# Shaping a nanobody against the aromatic face of CspE

The nanobody in this series covered a β-sheet face of the cold shock-like protein CspE, where exposed aromatic rings lie between lysine-bearing loops.

Target sequence: MSKIKGNVKWFNESKGFGFITPEDGSKDVFVHFSAIQTNGFKTLAEGQRVEFEITNGAKGPSAANVIAL

Starting nanobody: EVQLVESGGGLVQPGGSLRLSCAASGFTFSNYIMYWVRQAPGKGLEWVATILDDGSPTIYVDSVKGRFTISRDNAKKSLYLQMNSLRAEDTAVYYCARDNYEFGSRREYGSDDLYRGQGTLVTVSS

The predicted pose of the binder on its target:
Amino acid sequence: MSKIKGNVKWFNESKGFGFITPEDGSKDVFVHFSAIQTNGFKTLAEGQRVEFEITNGAKGPSAANVIAL
Amino acid sequence: EVQLVESGGGLVQPGGSLRLSCAASGFTFSNYIMYWVRQAPGKGLEWVATILDDGSPTIYVDSVKGRFTISRDNAKKSLYLQMNSLRAEDTAVYYCARDNYEFGSRREYGSDDLYRGQGTLVTVSS
């Protein structure tokens, strides 16, 4: 259960973070720009379809290896 | 010097309520994501809730959703946790924690990179 799909709920380019809504109906997941696996600009658009992994740690769940689809 | 000072813990019966407070100093409180985390006796650290810099969104671990409310007052540099419908499994030391990532810094994000206070003990027992 490593990779899931979802849509970007919102992303704030100036702060460098946002949230992804997983397609399976689970709660929104925090994403930081450094987790985005794209050539060039590390940003996401509202509604952008993505594939990602969820990591859990002391800060709770966050997205990793985020790929724009 | 960064300081986070938690208060409001105590002994409470199952079904009861407590409100935890955290006084922050030594940093620009409004530039940071804040968290509550807890450690039950003999257990590891568990994330409880997240609140973003302007007070929303808020996110909770499933076990407390609907019962706990995280909030902040940036003018007072304070973080809060309202805990309702407390259960024995909520017994823990509760820590106010700051994300070490400051918004706008363009630094790499560390998933476990937190600063936490000394904690306040919450005991839920009959």
């Amino acid at each position: 259960m490593s990779k899931i799909k979802g849509n970007v709920k919102w992303f704030n380019e100036s702060k460098g973070f946002g949230f992804i809504t997983p397609e399976d109906g689970s709660k929104d997941v925090f994403v930081h720009f450094s987790a985005i696996q794209t050539n060039g600009f590390k940003t996401l658009a509202e509604g952008q379809r993505v594939e990602f992994e969820i990591t859990n740690g002391a800060k709770g769940p966050s997205a990793a290896n985020v790929i724009a689809l | 010097e960064v300081q986070l000072v938690e208060s409001g813990g105590g002994l409470v019966q199952p079904g009861g309520s407590l409100r935890l407070s955290c006084a922050a100093s030594g940093f620009t409180f409004s530039n940071y994501i804040m968290y509550w985390v807890r450690q039950a006796p003999g257990k590891g650290l568990e994330w409880v809730a997240t609140i973003l810099d302007d007070g929303s969104p808020t996110i909770y671990v499933d076990s407390v959703k609907g019962r706990f409310t995280i909030s902040r007052d940036n003018a007072k540099k304070s973080l809060y946790l309202q805990m309702n419908s407390l259960r024995a499994e909520d017994t823990a030391v509760y820590y106010c924690a700051r994300d070490n990532y400051e918004f706008g810094s363009r630094r790499e994000y560390g998933s476990d990179d937190l600063y936490r206070g000394q904690g306040t003990l919450v005991t839920v027992s009959s």

All structures and binding changes came from computer prediction, with nothing measured in the lab. Residues are numbered sequentially along each chain, not by an antibody scheme.

In the starting model, the binder's three complementarity-determining regions (CDRs) lay across target Trp10, Phe17, Phe19, Phe30 and His32. Target Lys15 and Lys27 formed salt bridges with the binder, while several binder residues gathered around target Lys59. Each step was made from, and compared with, the baseline: the best design up to that point.

## Step 1: Positions 110 and 111

Gly110→Leu + Ser111→Val made a much poorer predicted binder. In CDR3, the backbone of Gly110 had hydrogen-bonded to target Lys59, while Ser111 only grazed target Ala58 and Lys59. The variant could not be placed reliably. Two larger hydrophobic side chains may have disturbed this turn, though their effects cannot be separated.

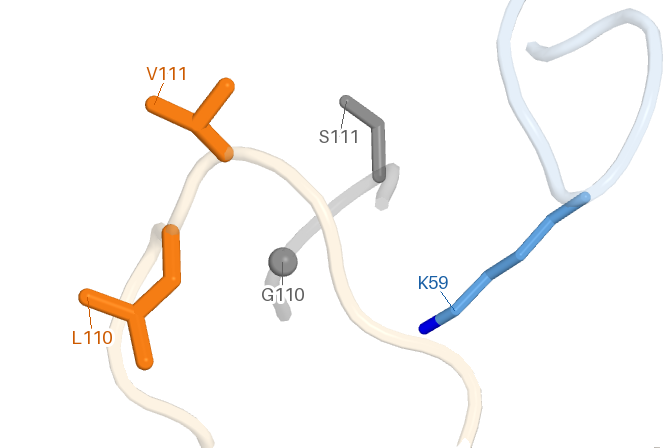
Gly110→Leu + Ser111→Val overlaid on the baseline pose near target Lys59, with old side chains gray, new ones orange and target residues blue. Here and below, any dashes link polar atoms that lie close in one sampled model; the text counts only contacts that most of the models share.

## Step 2: Positions 101 and 114

With Tyr101→Ala + Leu114→Tyr, predicted affinity was lower. Both positions belong to CDR3, where Tyr101 had rested on target His32, and Leu114 on target Ala58 and Lys59. No dependable pose emerged, so the loss of one ring and crowding by another remained only possible causes.

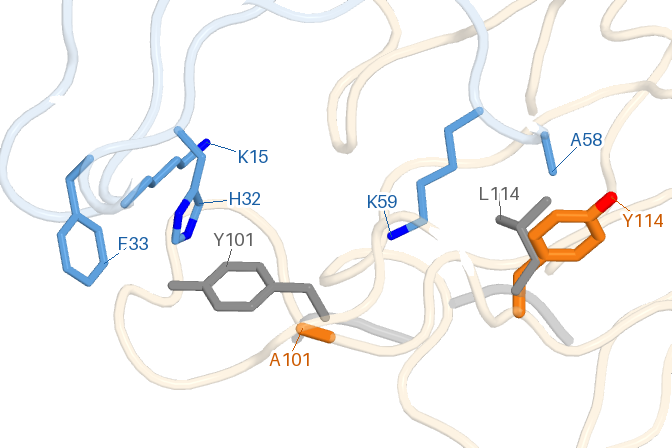
Tyr101→Ala + Leu114→Tyr overlaid on the baseline pose, with target Lys15, His32, Phe33, Ala58 and Lys59.

## Step 3: Positions 50 and 114

Thr50→His + Leu114→Ile was expected to hurt binding. Thr50 in CDR2 had brushed target Lys59, and a histidine ring may have been too bulky there. Isoleucine, which branches closer to the backbone than leucine, may also have fitted that target loop less well. The modelled complex was too uncertain to decide.

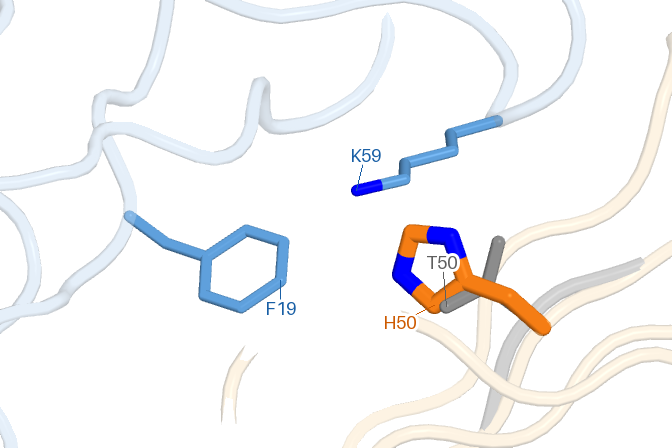
Thr50→His overlaid on the baseline pose, near target Phe19 and Lys59.

## Step 4: Position 52

Leu52→Ile was predicted to bind better and became the baseline. The CDR2 leucine had touched target Trp10, Phe17 and Phe19, whereas isoleucine lay against Phe17 and Phe30.

CDR3 gained contacts too: binder Tyr101 reached target Phe33, binder Arg106 reached target Phe41, and binder Gly104 made a backbone-to-backbone hydrogen bond with target Lys15. Changing shape while staying hydrophobic may have let the whole binder settle better on the rings.

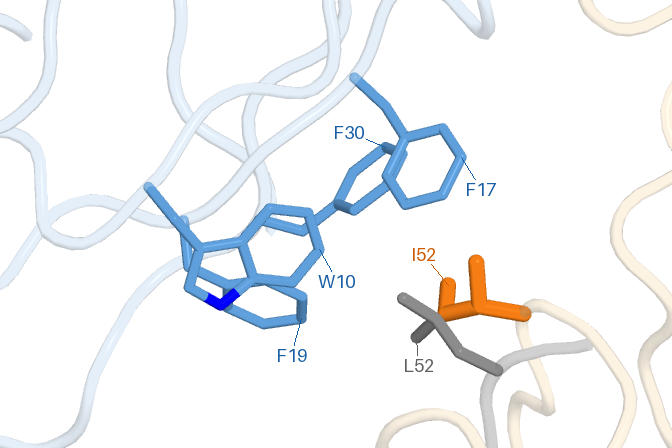
Leu52→Ile among target Trp10, Phe17, Phe19 and Phe30.

## Step 5: Positions 106 and 108

Arg106→Gly + Glu108→Tyr lowered predicted affinity sharply. In CDR3, Arg106 had hydrogen-bonded to the backbone of target Glu13 and Lys42 and leaned on target Phe33 and Phe41. Binder Glu108 had no consistent partner. Losing arginine's reach and hydrogen-bond donors is a plausible cause, but neither substitution was tried alone and the variant's pose was unresolved.

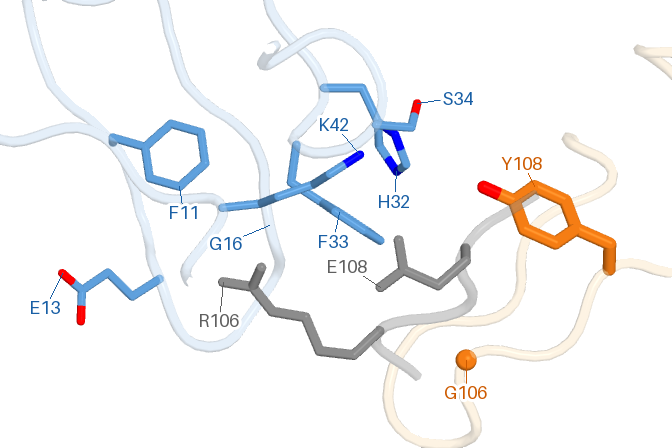
Arg106→Gly + Glu108→Tyr, with target residues including Glu13, Phe33 and Lys42.

## Step 6: Positions 35 and 99

The Tyr35→Thr + Asp99→Tyr variant was expected to be a far weaker binder. Tyr35 in CDR1 and Asp99 in CDR3 had both pressed against target Lys59, with the aspartate also forming a salt bridge. No reliable complex was obtained, perhaps because the lysine lost both a ring to lie against and a countercharge.

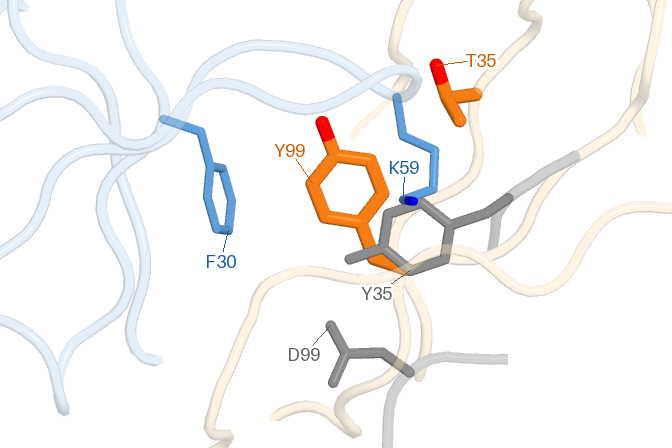
Tyr35→Thr + Asp99→Tyr beside target Phe30 and Lys59.

## Step 7: Position 35

Tyr35→Phe left predicted affinity about the same, and the baseline kept its tyrosine. Phenylalanine met target Lys59 as tyrosine had. Because the two differ only by a hydroxyl, this comparison suggested that the ring was enough for the contact.

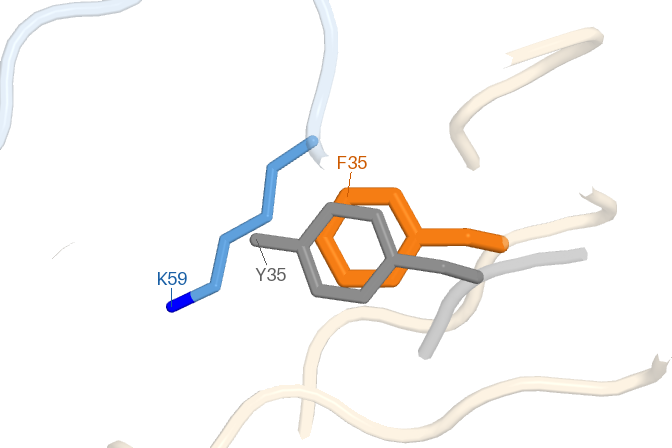
Tyr35→Phe next to target Lys59.

## Step 8: Position 110

Gly110→Asp made no appreciable difference to predicted binding and was not kept. Binder Gly110 had no persistent target contact in this baseline, while aspartate hydrogen-bonded through its backbone to target Lys59. The extra bond brought no evident benefit, but glycine was apparently not essential here.

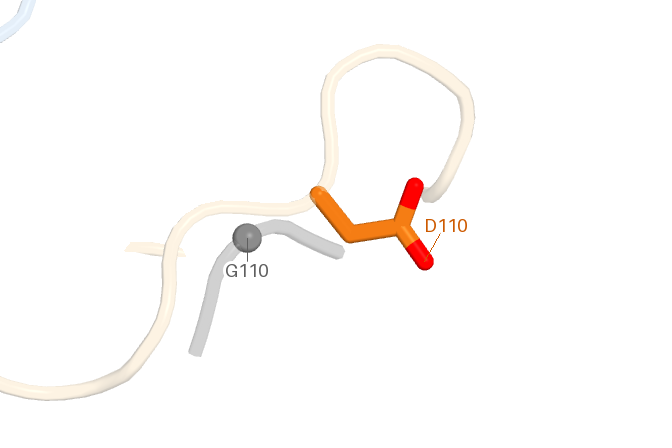
Gly110→Asp, with the baseline overlaid on the variant's pose and no target residue near enough to draw.

## Step 9: Positions 104 and 114

Gly104→Gln + Leu114→Trp was predicted to bind much worse. Binder Gly104 had shared a backbone hydrogen bond with target Lys15, and binder Leu114 had sat against target Ala58 and Lys59. Glutamine may have strained CDR3, or tryptophan may have been too large. There was no trustworthy pose to distinguish these ideas.

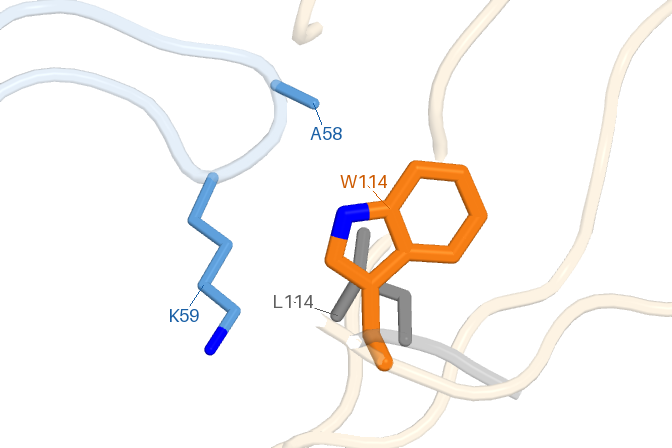
Leu114→Trp beside target Ala58 and Lys59.

## Step 10: Positions 35 and 114

Tyr35→Trp + Leu114→Ile was expected to hurt binding badly. Both original side chains had flanked target Lys59, and the variant's placement was uncertain. Keeping one residue aromatic and the other aliphatic was not sufficient, which suggests that size and shape mattered around this lysine.

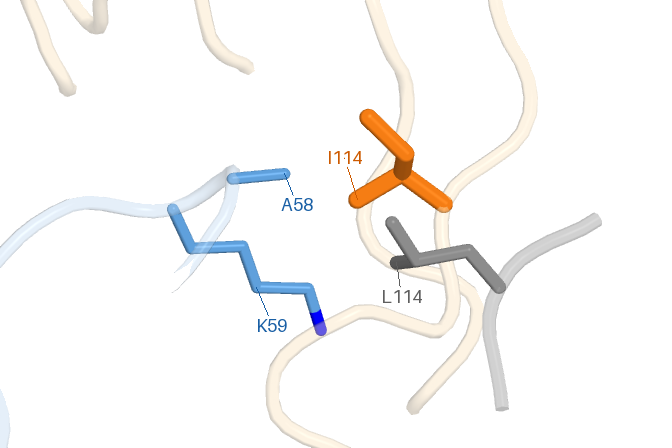
Leu114→Ile beside target Ala58 and Lys59.

## Step 11: Positions 106 and 114

Arg106→Lys + Leu114→Asp gave a poorer predicted binder, with no well-defined pose. Lysine preserved the charge but may not have reproduced arginine's hydrogen bonds to the backbone of target Glu13 and Lys42. Aspartate offered a negative charge near target Lys59 at the cost of leucine's hydrophobic surface. Either substitution could have been responsible.

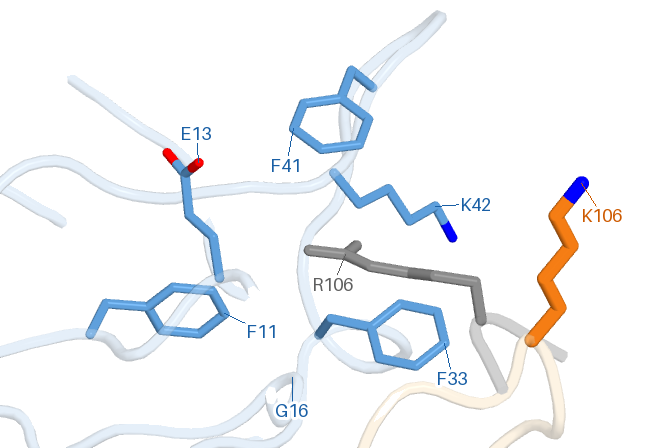
Arg106→Lys, with target residues including Glu13, Phe33, Phe41 and Lys42.

## Step 12: Positions 35 and 101

After Tyr35→Ile + Tyr101→Arg, predicted affinity was far lower. Binder Tyr35 had supported target Lys59, while binder Tyr101 had touched target His32 and Phe33 and hydrogen-bonded to the backbone of target Lys15. The new contacts could not be established. Possible causes included losing the ring at position 35 and adding positive charge near the target's lysines.

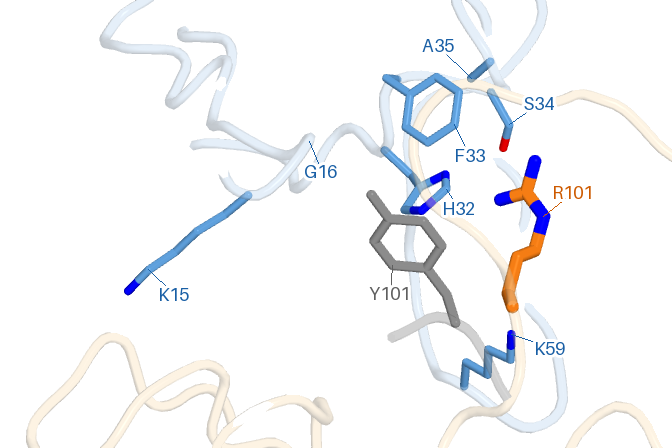
Tyr101→Arg overlaid on the baseline pose, with target residues including Lys15, His32 and Phe33.

## Step 13: Positions 33 and 111

The Ile33→Tyr + Ser111→Glu variant was expected to be a weaker binder. Ile33 in CDR1 had rested on target Phe30, and binder Ser111 had only skimmed target Lys59. Either larger side chain might have fitted poorly, although the variant was not positioned firmly enough to show this.

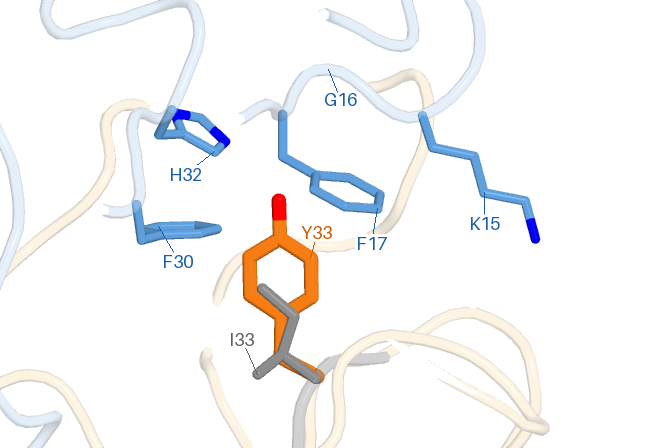
Ile33→Tyr, with target residues including Phe17, Phe30 and His32.

## Step 14: Positions 57 and 101

Pro57→Tyr + Tyr101→His produced a far better predicted binder, and both substitutions entered the baseline. In CDR2, Tyr57 retained proline's contacts with target Trp10 and Phe19, added packing against target Lys9, and hydrogen-bonded to target Lys9 and Asp28. A ring tipped with a hydroxyl suits such a boundary between aromatic and charged surface.

Binder His101 exchanged tyrosine's contacts with target Lys15, His32 and Phe33 for a hydrogen bond to His32. Elsewhere, binder Ile33 reached target Phe17, framework Trp47 reached target Lys27, and binder Phe103 gained target Phe30 while leaving Lys15. The contacts make Tyr57 an attractive explanation, but the credit belongs to the pair.

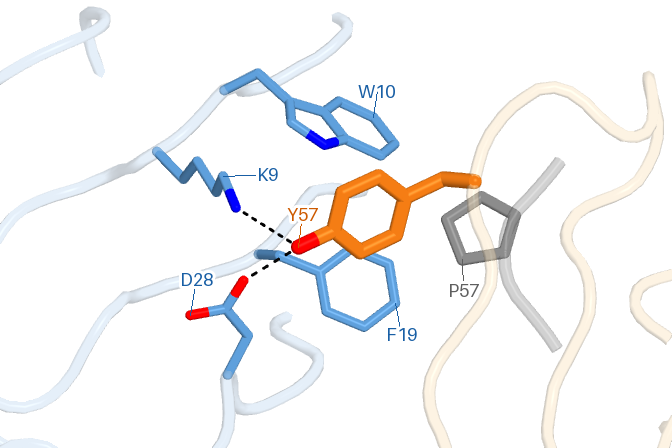
Pro57→Tyr among target Lys9, Trp10, Phe19 and Asp28.

## Step 15: Position 111

Ser111→Asp was predicted to bind worse. Serine and aspartate each made only glancing contact with target Lys59, so the contacts did not explain the loss. Placing an acid near a lysine did not, in this case, create a salt bridge.

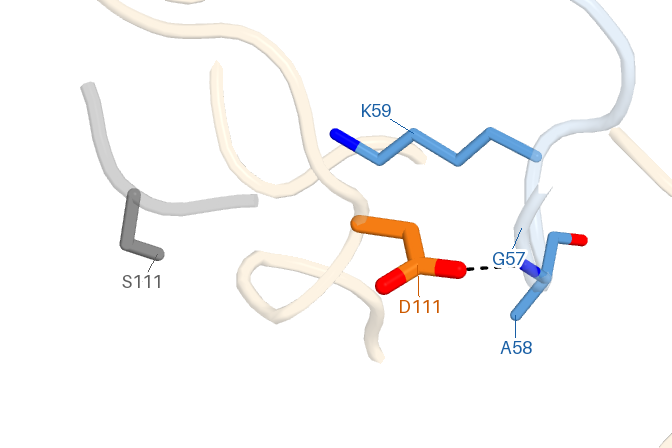
Ser111→Asp near target Gly57, Ala58 and Lys59, with the baseline overlaid on the variant's pose.

## Step 16: Position 52

Ile52→Thr lowered predicted affinity. In this baseline, the isoleucine lay against target Trp10, Phe17 and Phe19. Threonine lost Phe17, and a new packing contact between binder Tyr57 and target Asp28 did not compensate. Both residues are β-branched, so threonine's smaller size and polar hydroxyl probably made it a poorer cover for the rings.

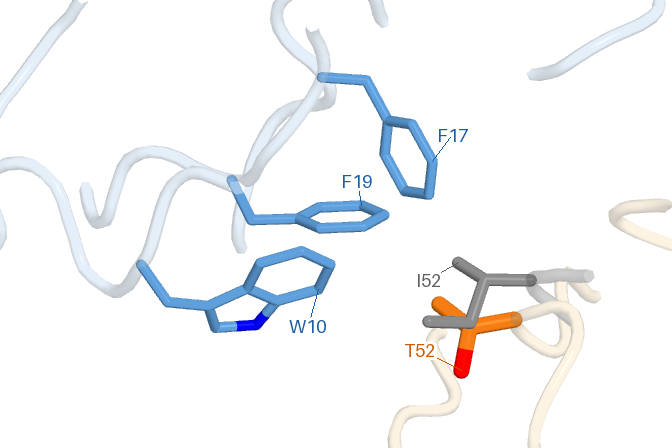
Ile52→Thr against target Trp10, Phe17 and Phe19.

## Step 17: Position 103

Phe103→Val was expected to help binding and was carried forward. The CDR3 phenylalanine had contacted target Phe17, Phe30 and His32, whereas valine sat against Lys15 and Phe17.

Binder Asp54 gained a salt bridge to target Lys15, and binder Tyr109 gained packing against target Lys59 and Ser62. Hydrogen bonds from binder His101 to target His32 and from binder Tyr109 to target Lys59 disappeared. The smaller side chain may have given neighbouring residues room to fit better.

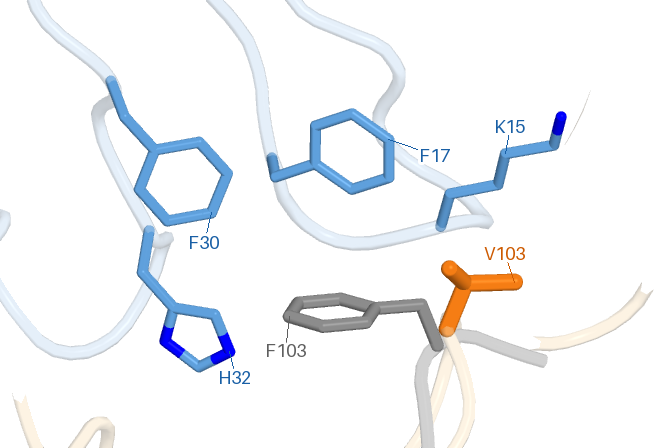
Phe103→Val among target Lys15, Phe17, Phe30 and His32.

## Step 18: Position 109

Tyr109→Leu made a poorer predicted binder. Leucine kept this CDR3 position's contacts with target Phe30 and His32 but no longer packed against target Lys59 or Ser62, and its backbone hydrogen bond moved from target Ser34 to Lys59. Binder Ser111 also lost a backbone bond to that lysine, although binder Trp47 reached target Ala58. Tyrosine's longer, flatter side chain probably bridged the aromatic face and the loop better.

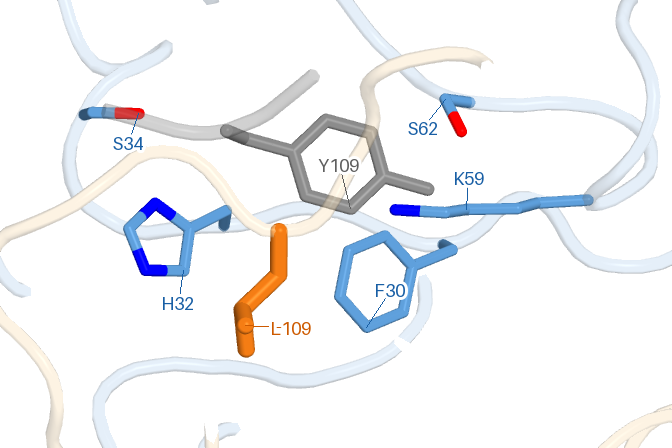
Tyr109→Leu with target Phe30, His32, Ser34, Lys59 and Ser62.

## The resulting design

The best design overall came from step 17. It carried Leu52→Ile + Pro57→Tyr + Tyr101→His + Phe103→Val, had a confidently modelled interface, and was predicted to bind far better than the start.

Final nanobody: EVQLVESGGGLVQPGGSLRLSCAASGFTFSNYIMYWVRQAPGKGLEWVATIIDDGSYTIYVDSVKGRFTISRDNAKKSLYLQMNSLRAEDTAVYYCARDNHEVGSRREYGSDDLYRGQGTLVTVSS

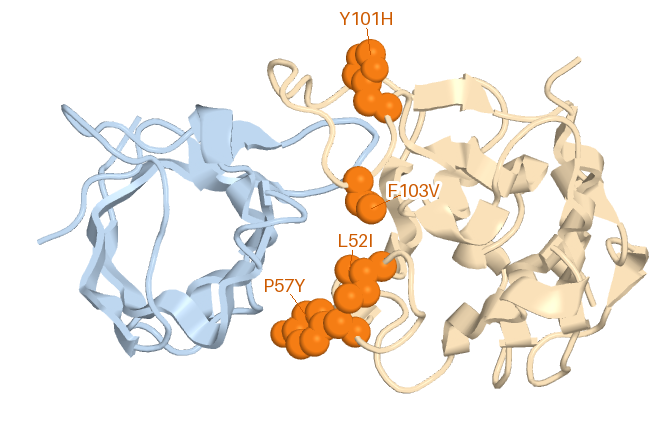
The final complex, with the target pale blue, the binder pale orange and side chains that differ from the start as orange spheres.

## What CspE wants from a binder

Over target Trp10, Phe17, Phe19 and Phe30, the predictions favored branched hydrophobic side chains: binder Ile33, Ile52 and Val103. At the edges of that patch they favored tyrosine, at binder position 109 and at 57, the latter tested only together with His101.

The favored designs also enclosed target Lys59, using a tyrosine ring at binder position 35 (phenylalanine did about as well), Trp47, Leu114, the charge of Asp99 and CDR3 backbone hydrogen bonds. Target Lys15 was met by binder Asp53, Asp54 and the Gly104 backbone.

In the binder, the predictions argued against threonine at 52, leucine at 109 and aspartate at 111. Every variant that replaced Asp99, Gly104, Arg106 or Leu114 also had lower predicted affinity. Each of those carried a second substitution, so keeping these residues is a sensible precaution rather than a demonstrated requirement.